A tyrosine stood amid leucine, methionine, phenylalanine and several polar side chains on a largely helical surface of the target, a 14-3-3 domain-containing protein from malvids. A nanobody was modelled against this surface. All structures and binding outcomes described here were computed, and none was measured.

Target sequence: MDIANAELAPTHPIRLGLALNFSVFYYEILNSPDRACSLAKQAFDDAIAELDTLGEESYKDSTLIMQLLRDNLTLWTSDMQDDAADEEIKEESAPKPAEEQQ

Starting nanobody: QVQLVESGGGLVRTGGSLRLSCAASGSSSSYGITKWYRQAPGLQREWIATILNPDLIVYASSVEGRFTGSRENEETVYLYLNNLEPEDTAVYYCEVIIPGEGRSYWGQGTQVTVSS

This is the structural model for those sequences.
Amino acid sequence: MDIANAELAPTHPIRLGLALNFSVFYYEILNSPDRACSLAKQAFDDAIAELDTLGEESYKDSTLIMQLLRDNLTLWTSDMQDDAADEEIKEESAPKPAEEQQ
Amino acid sequence: QVQLVESGGGLVRTGGSLRLSCAASGSSSSYGITKWYRQAPGLQREWIATILNPDLIVYASSVEGRFTGSRENEETVYLYLNNLEPEDTAVYYCEVIIPGEGRSYWGQGTQVTVSS
């Protein structure tokens, strides 16, 4: 993990893929959604900051993995329902189903 | 060689909407990454959105929920500006980054003016 971060750009598909795999492991296996979201968000944000390092031959893989990271973040933060920025529904003690399903 | 043309700016009242477009032309058929910026008079250029692909668009918090990006095709990207406020008055620019080139391309900008 630390070696991949030191050797590879944030946009590299191997680095992004490891971050994706570890974030899923935290979420699904360790039942640690906060850590899963933090790791996925950090990997996504680091890649966003260095998009000009995307290589011609790897950019499709890299952007696909970035999309997966963002999709997981969206799903995971919606599942936690404690995202205060989404706000009005949680105050009423009932999550709003279908607010943005698919 | 890539040439960019922004369009769609204009004068609109508070609460109004506009659709900006960034059209790229050139012999490259590669899908470019498009960023949107704006610059109000006397202020620094502000990043507002990045469109990496049709399903992955990132917004600055100042515009999230009001502005929506979309990709029409390989050459054209739109930015929908909704619920405009006078503070949104600026020249809006697109920047296209072609992966592997290590440089980006800019348009000349399109003026958006929001009146009270």

Numbering is sequential along each chain and follows no antibody scheme. At the start, binder I33 in CDR1 lay against target L51. In CDR2, binder L52, L56 and V58 covered target F44, L51, M66, Q67 and R70, and binder D55 made a backbone hydrogen bond to R70. In CDR3, binder P99 rested on target Y59, and binder G100 bonded backbone to backbone with target L54. Every change was made to the binder, and each mutant was compared with the best design so far, called the working design.

## Mutant 1: L56M/I57E

The L56M/I57E mutant was predicted to bind the target less well. Binder L56 had nestled against target F44, M66, Q67 and R70, while binder I57 only grazed R70. The mutant could not be placed reliably, so its contacts were unknown. Flexible methionine may have fitted less snugly than leucine, but the added glutamate could also have been responsible.

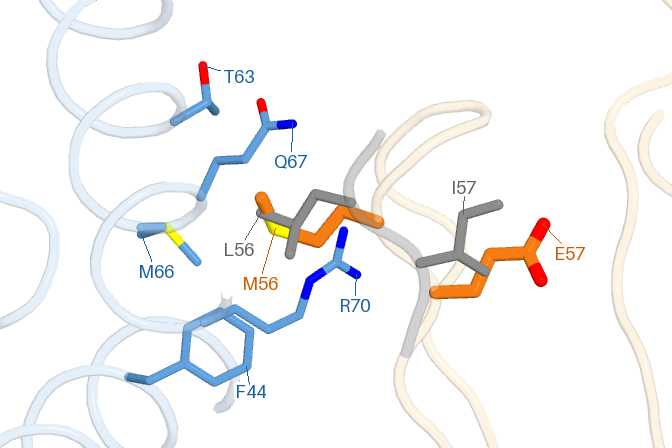
L56M/I57E near target F44, M66, Q67 and R70, with old side chains gray, new ones orange and target residues blue. Only one of the repeated predictions is pictured each time, with dashes for its possible hydrogen bonds; the text counts only contacts that most of the models share.

## Mutant 2: Y31L/L56N

In Y31L/L56N, predicted recognition of the target was poorer than in the working design. Binder Y31, in CDR1, had only brushed target Y59, and no dependable pose emerged for the mutant. Polar asparagine was plausibly a poor substitute for leucine beside target F44 and M66, although it was not tested alone.

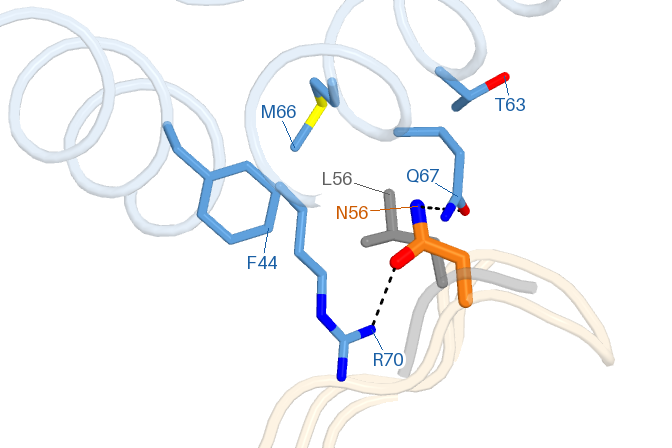
L56N near target F44, M66, Q67 and R70.

## Mutant 3: L52F/N53G

With L52F/N53G, predicted binding moved downward. Binder L52 had sat against target L51 and M66, and binder N53 lay at the fringe of target T63 and Q67. The mutant's placement was uncertain. An aromatic ring may have crowded the leucine's space, or glycine may have loosened CDR2.

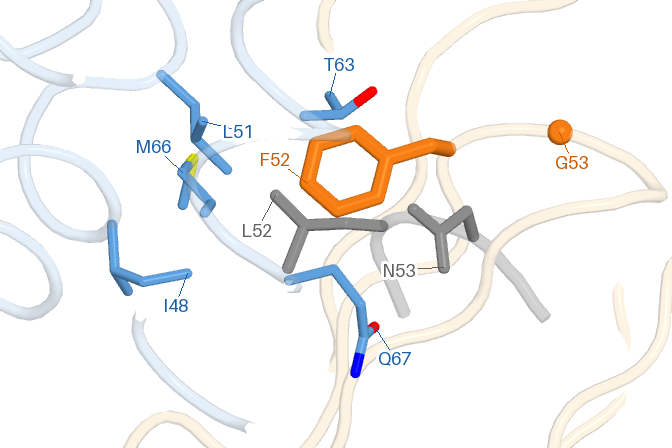
L52F/N53G near target L51, T63, M66 and Q67.

## Mutant 4: L56K/V58I

Against the working design, L56K/V58I was predicted to bind more weakly. Both original side chains had touched target F44, and the mutant gave no trustworthy pose. Isoleucine preserved the character of valine, whereas lysine brought a positive charge toward a hydrophobic patch and target R70. That made lysine the likelier cause.

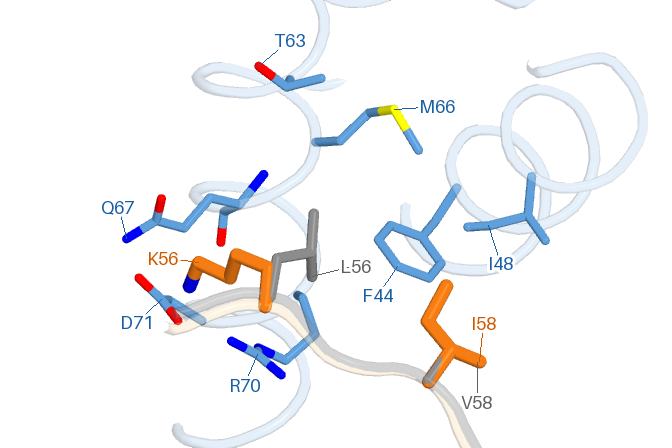
L56K/V58I laid onto the earlier design's pose, near target F44, I48, M66 and R70.

## Mutant 5: S30K/D55K

The S30K/D55K mutant was predicted to bind better, and it became the working design. Binder position 30, in CDR1, made no lasting contact as either serine or lysine. At binder position 55, the backbone hydrogen bond to target R70 gave way to a glancing contact with target Q67. These contacts did not explain the gain. Added positive charge might have suited this acidic target, but neither lysine could be credited separately.

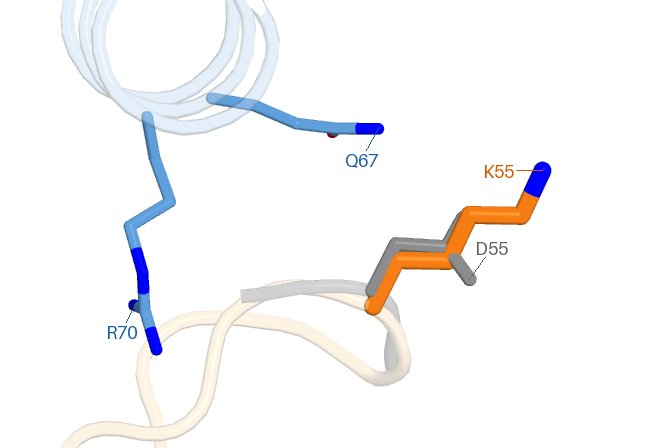
D55K near target Q67 and R70.

## Mutant 6: P99I/G102P

In P99I/G102P, modelled recognition was far poorer than in the working design. Binder P99 had rested against target L54 and Y59, and binder G102 had skimmed target D52. The mutant had no reliable pose. Proline restricts the backbone and glycine frees it, so removing one proline and installing another may have reshaped CDR3.

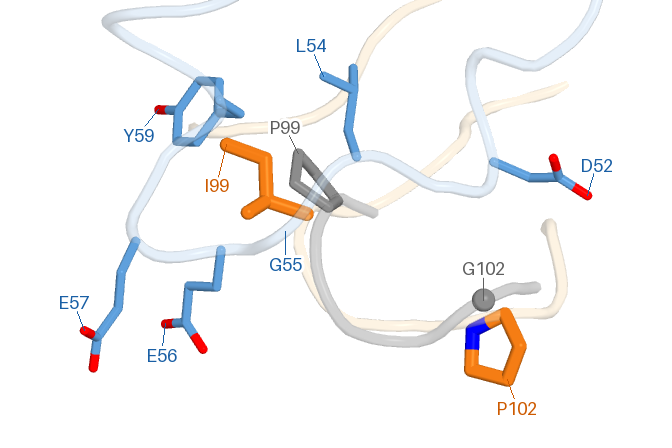
P99I/G102P laid onto the earlier design's pose, near target D52, L54 and Y59.

## Mutant 7: L56Y

For L56Y alone, the direction of predicted binding was downward. The tyrosine lay along target Q67, R70 and D71 and formed hydrogen bonds to D71 and the Q67 backbone. However, it gave up the leucine's contacts with target F44 and M66. Binder L52 also traded target I48 and L51 for F44. The new polar bonds apparently did not repay the disrupted hydrophobic packing.

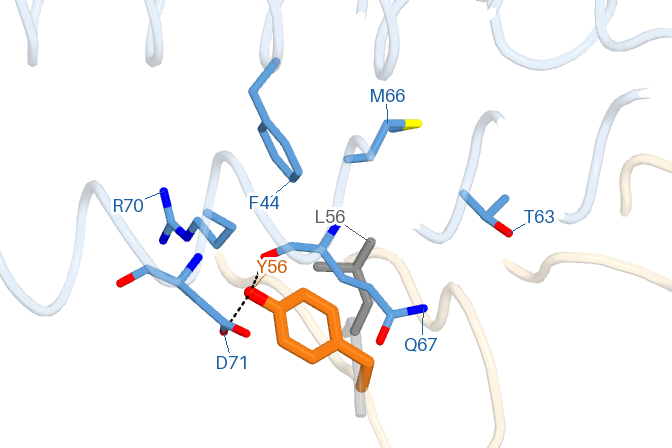
L56Y near target F44, M66, Q67, R70 and D71.

## Mutant 8: L56V/G100D

Compared with the working design, L56V/G100D was predicted to bind far more weakly. No convincing pose was found. Valine may have been too short to span target F44, M66, Q67 and R70 as leucine had. Aspartate, meanwhile, may have disturbed the backbone bond between binder G100 and target L54, in a region flanked by acidic target residues.

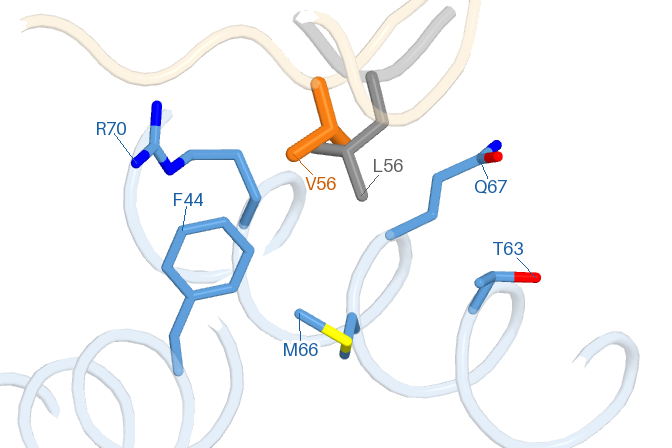
L56V near target F44, M66, Q67 and R70.

## Mutant 9: Y31L/V58I

The Y31L/V58I mutant was expected to bind better, and both changes were carried forward. Binder Y31 had by now settled against target Y59, a contact that leucine lost. Binder I58 kept target F44 and also reached I48, while binder I33 picked up target L54. Fuller hydrophobic coverage may have outweighed the lost ring. Both changes had appeared earlier in unfavorable pairs, which pointed to the accompanying replacements of binder L56 as the problem there.

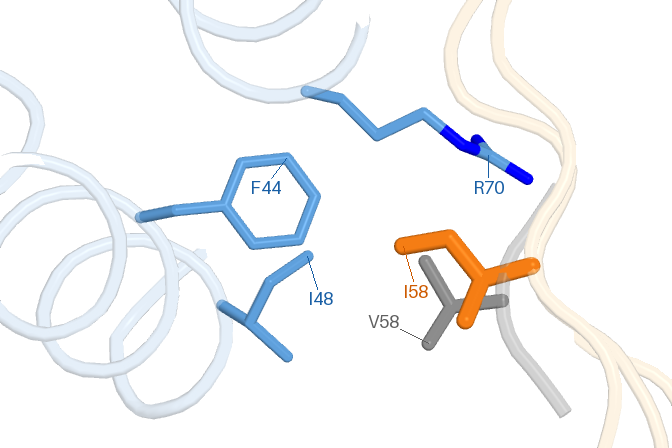
V58I near target F44, I48 and R70.

## Mutant 10: L52I/L56I

In L52I/L56I, predicted recognition fell below that of the working design. Binder I52 kept target L51 and T63 but lost M66, and binder I56 kept target M66 and Q67 but lost F44 and R70. Binder N53 lost a hydrogen bond to target Q67, although binder I33 gained target Y59. Isoleucine branches closer to the backbone than leucine, so shape seemed to matter here as well as hydrophobicity.

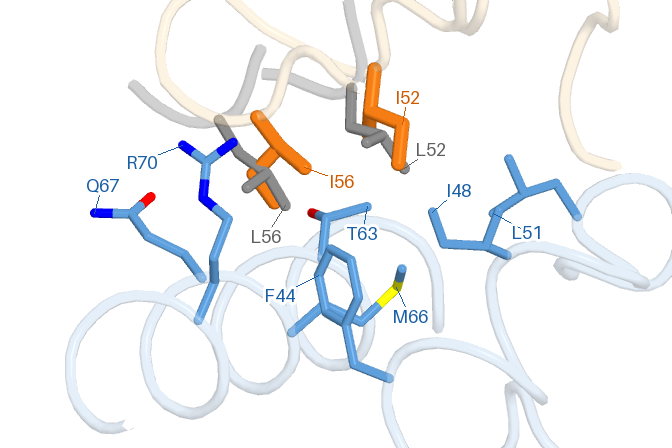
L52I/L56I near target F44, L51, T63, M66, Q67 and R70.

## Mutant 11: L31Y/G32R

With L31Y/G32R, predicted binding moved upward, giving a new working design. Binder L31 and G32 had made no persistent contact. The restored tyrosine lay against target E56, Y59 and K60, while the arginine only grazed Y59. Binder I33 exchanged target L54 for Y59, and binder L52 lost target T63 but gained a backbone hydrogen bond to Y59. The tyrosine made the more direct contribution to the contacts, though the neighboring arginine may have helped to position it.

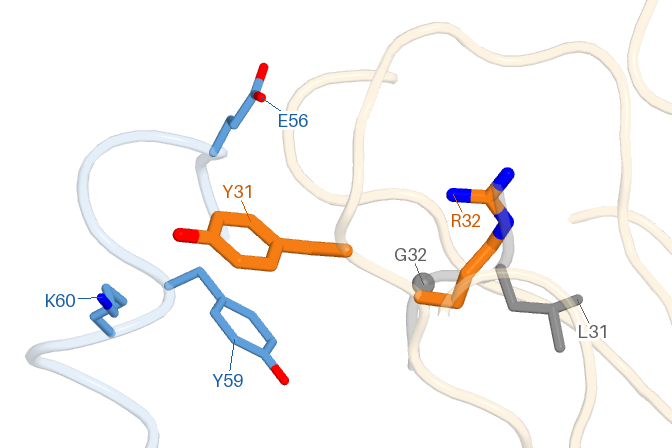
L31Y/G32R near target E56, Y59 and K60, with the old binder laid onto the new pose.

## Mutant 12: N53T

Relative to the working design, N53T was predicted to bind more tightly, and it was retained. The asparagine had hovered at the edge of target Y59, T63 and Q67, whereas threonine settled against T63. Binder L52 regained target T63 and let go of I48. The compact, branched side chain probably fitted this helix face more closely.

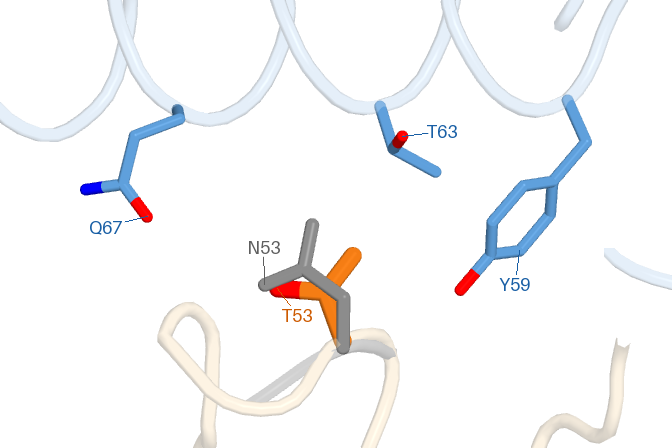
N53T near target Y59, T63 and Q67.

## Mutant 13: I33T/G100F

The I33T/G100F mutant was predicted to bind worse. Binder T33 replaced hydrophobic contact with target L51 and Y59 by a hydrogen bond to Y59. Binder F100 touched target E56, but the backbone bond to target L54 disappeared. Binder S29 and R32 gained hydrogen bonds to the target, while binder Y31, L52 and L56 lost target K60, M66 and Q67, respectively. As with L56Y, extra hydrogen bonds did not appear to make up for lost packing.

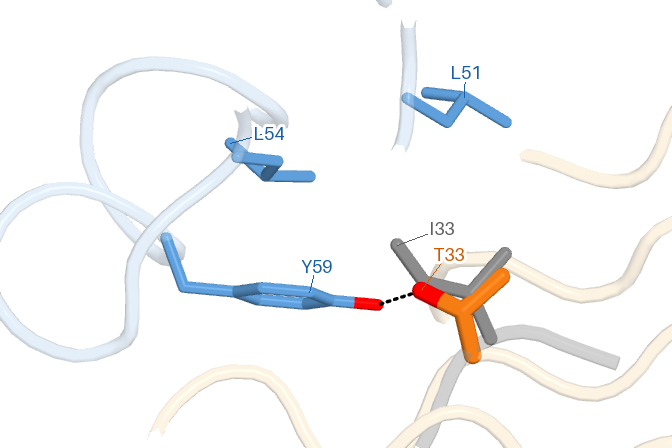
I33T near target L51, L54 and Y59.

## Mutant 14: K30H/I33H

In K30H/I33H, computed recognition was far poorer than in the working design. Binder H30 lost the lysine's faint contact with target E56, and binder H33 only skimmed target L51 and Y59. Despite some new contacts elsewhere, binder Y31, L56 and I58 lost target E56, Q67 and F44, respectively. A polar ring in place of isoleucine may have unseated the wider interface, though neither histidine was tested alone.

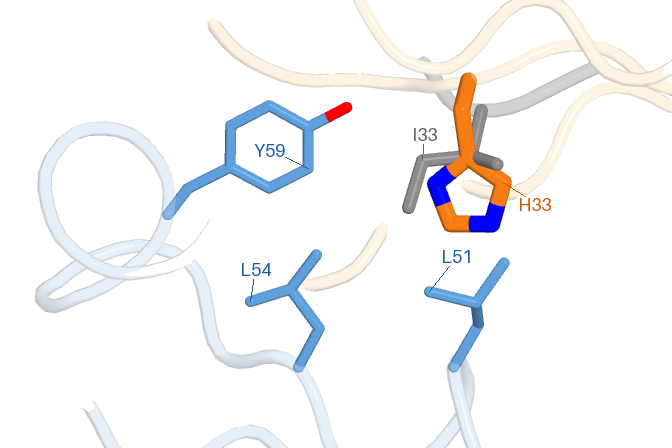
I33H near target L51, L54 and Y59.

## Mutant 15: S29E/Y31H

For S29E/Y31H, the predicted trend in binding was downward. Binder S29, in CDR1, had lightly touched target E56, but glutamate made no stable contact and may have been repelled by it. Binder H31 kept target Y59 but lost E56 and K60, which suggested that the smaller ring lacked the tyrosine's reach.

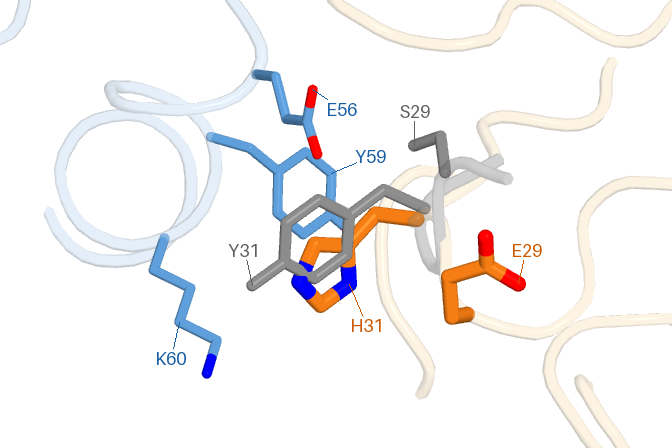
S29E/Y31H near target E56, Y59 and K60.

## Mutant 16: Y31F

Against the working design, Y31F was predicted to bind far more weakly. Without the hydroxyl, the ring kept target Y59 but exchanged E56 and K60 for L54. Binder I33 lost its contact with target Y59, and binder L52 lost its backbone bond to the same residue. The hydroxyl had shown no hydrogen bond of its own to the target, but it may have held the ring toward the charged residues and so kept its neighbors aligned.

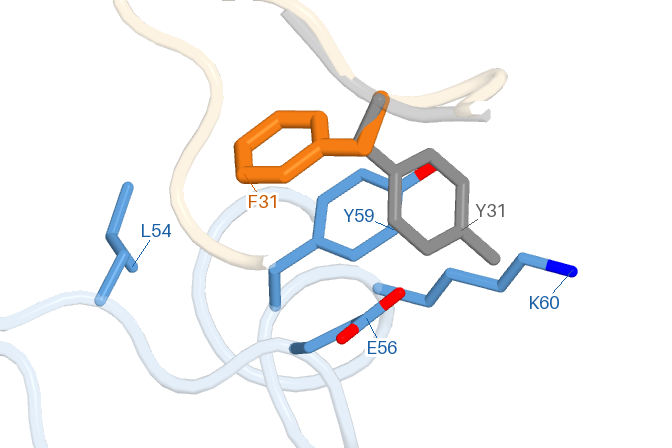
Y31F near target L54, E56, Y59 and K60.

## Mutant 17: S29A/P99G

The S29A/P99G mutant was predicted to bind far worse. Binder A29 brushed target E56 much as serine had. Binder G99, however, lost the proline's hold on target L54 and Y59 and merely grazed E56. The bond from binder G100 to target L54 vanished, binder I97 lost target L51, and binder Y31 lost target K60. These losses suggested that the proline both supplied a contact surface and braced CDR3.

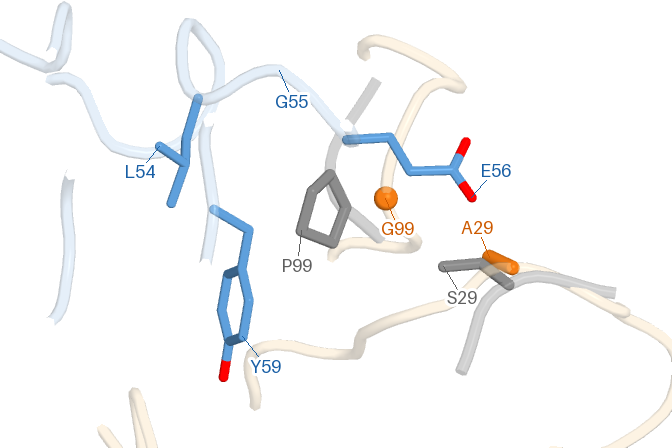
S29A/P99G near target L54, G55, E56 and Y59.

## The final design

The best design overall was mutant 12, which carried S30K/G32R/N53T/D55K/V58I, with tyrosine restored at binder position 31. It was predicted to bind far better than the starting nanobody, and its interface was modelled with confidence.

Final nanobody: QVQLVESGGGLVRTGGSLRLSCAASGSSSKYRITKWYRQAPGLQREWIATILTPKLIIYASSVEGRFTGSRENEETVYLYLNNLEPEDTAVYYCEVIIPGEGRSYWGQGTQVTVSS

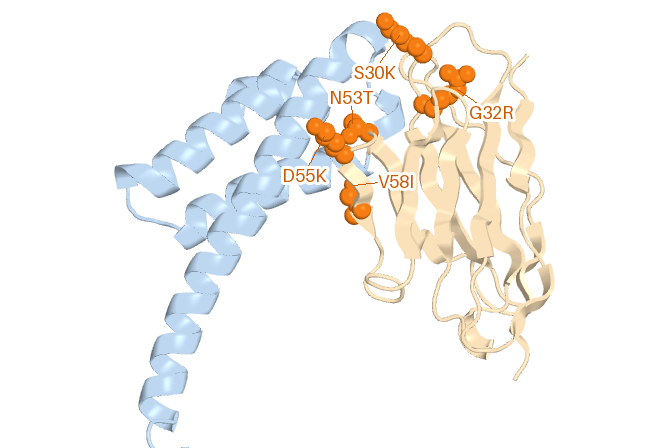
The final complex, with the target pale blue, the binder pale orange and side chains that differ from the start shown as orange spheres.

The predictions favored aliphatic side chains of a particular shape over target F44, L51 and M66: leucine at binder positions 52 and 56, and isoleucine at 33 and 58. Every mutant that replaced binder L56 fared worse, although only tyrosine was tested alone. Threonine at binder position 53 suited target T63, and in the final design tyrosine at binder position 31 was strongly preferred to phenylalanine beside target E56, Y59 and K60.

In CDR3, the predictions favored keeping binder P99 against target L54 and Y59, and binder G100 for its backbone bond to L54. Binder I97 added contact with target L51 and D52, while binder L52 and I57 made backbone hydrogen bonds to target Y59 and R70, respectively. The added basic residues at binder positions 30, 32 and 55 came with predicted gains, but their individual roles remained unresolved. The predictions argued against polar replacements for binder I33 or L56, against altering the proline and glycines of CDR3, and against trading hydrophobic packing for extra hydrogen bonds.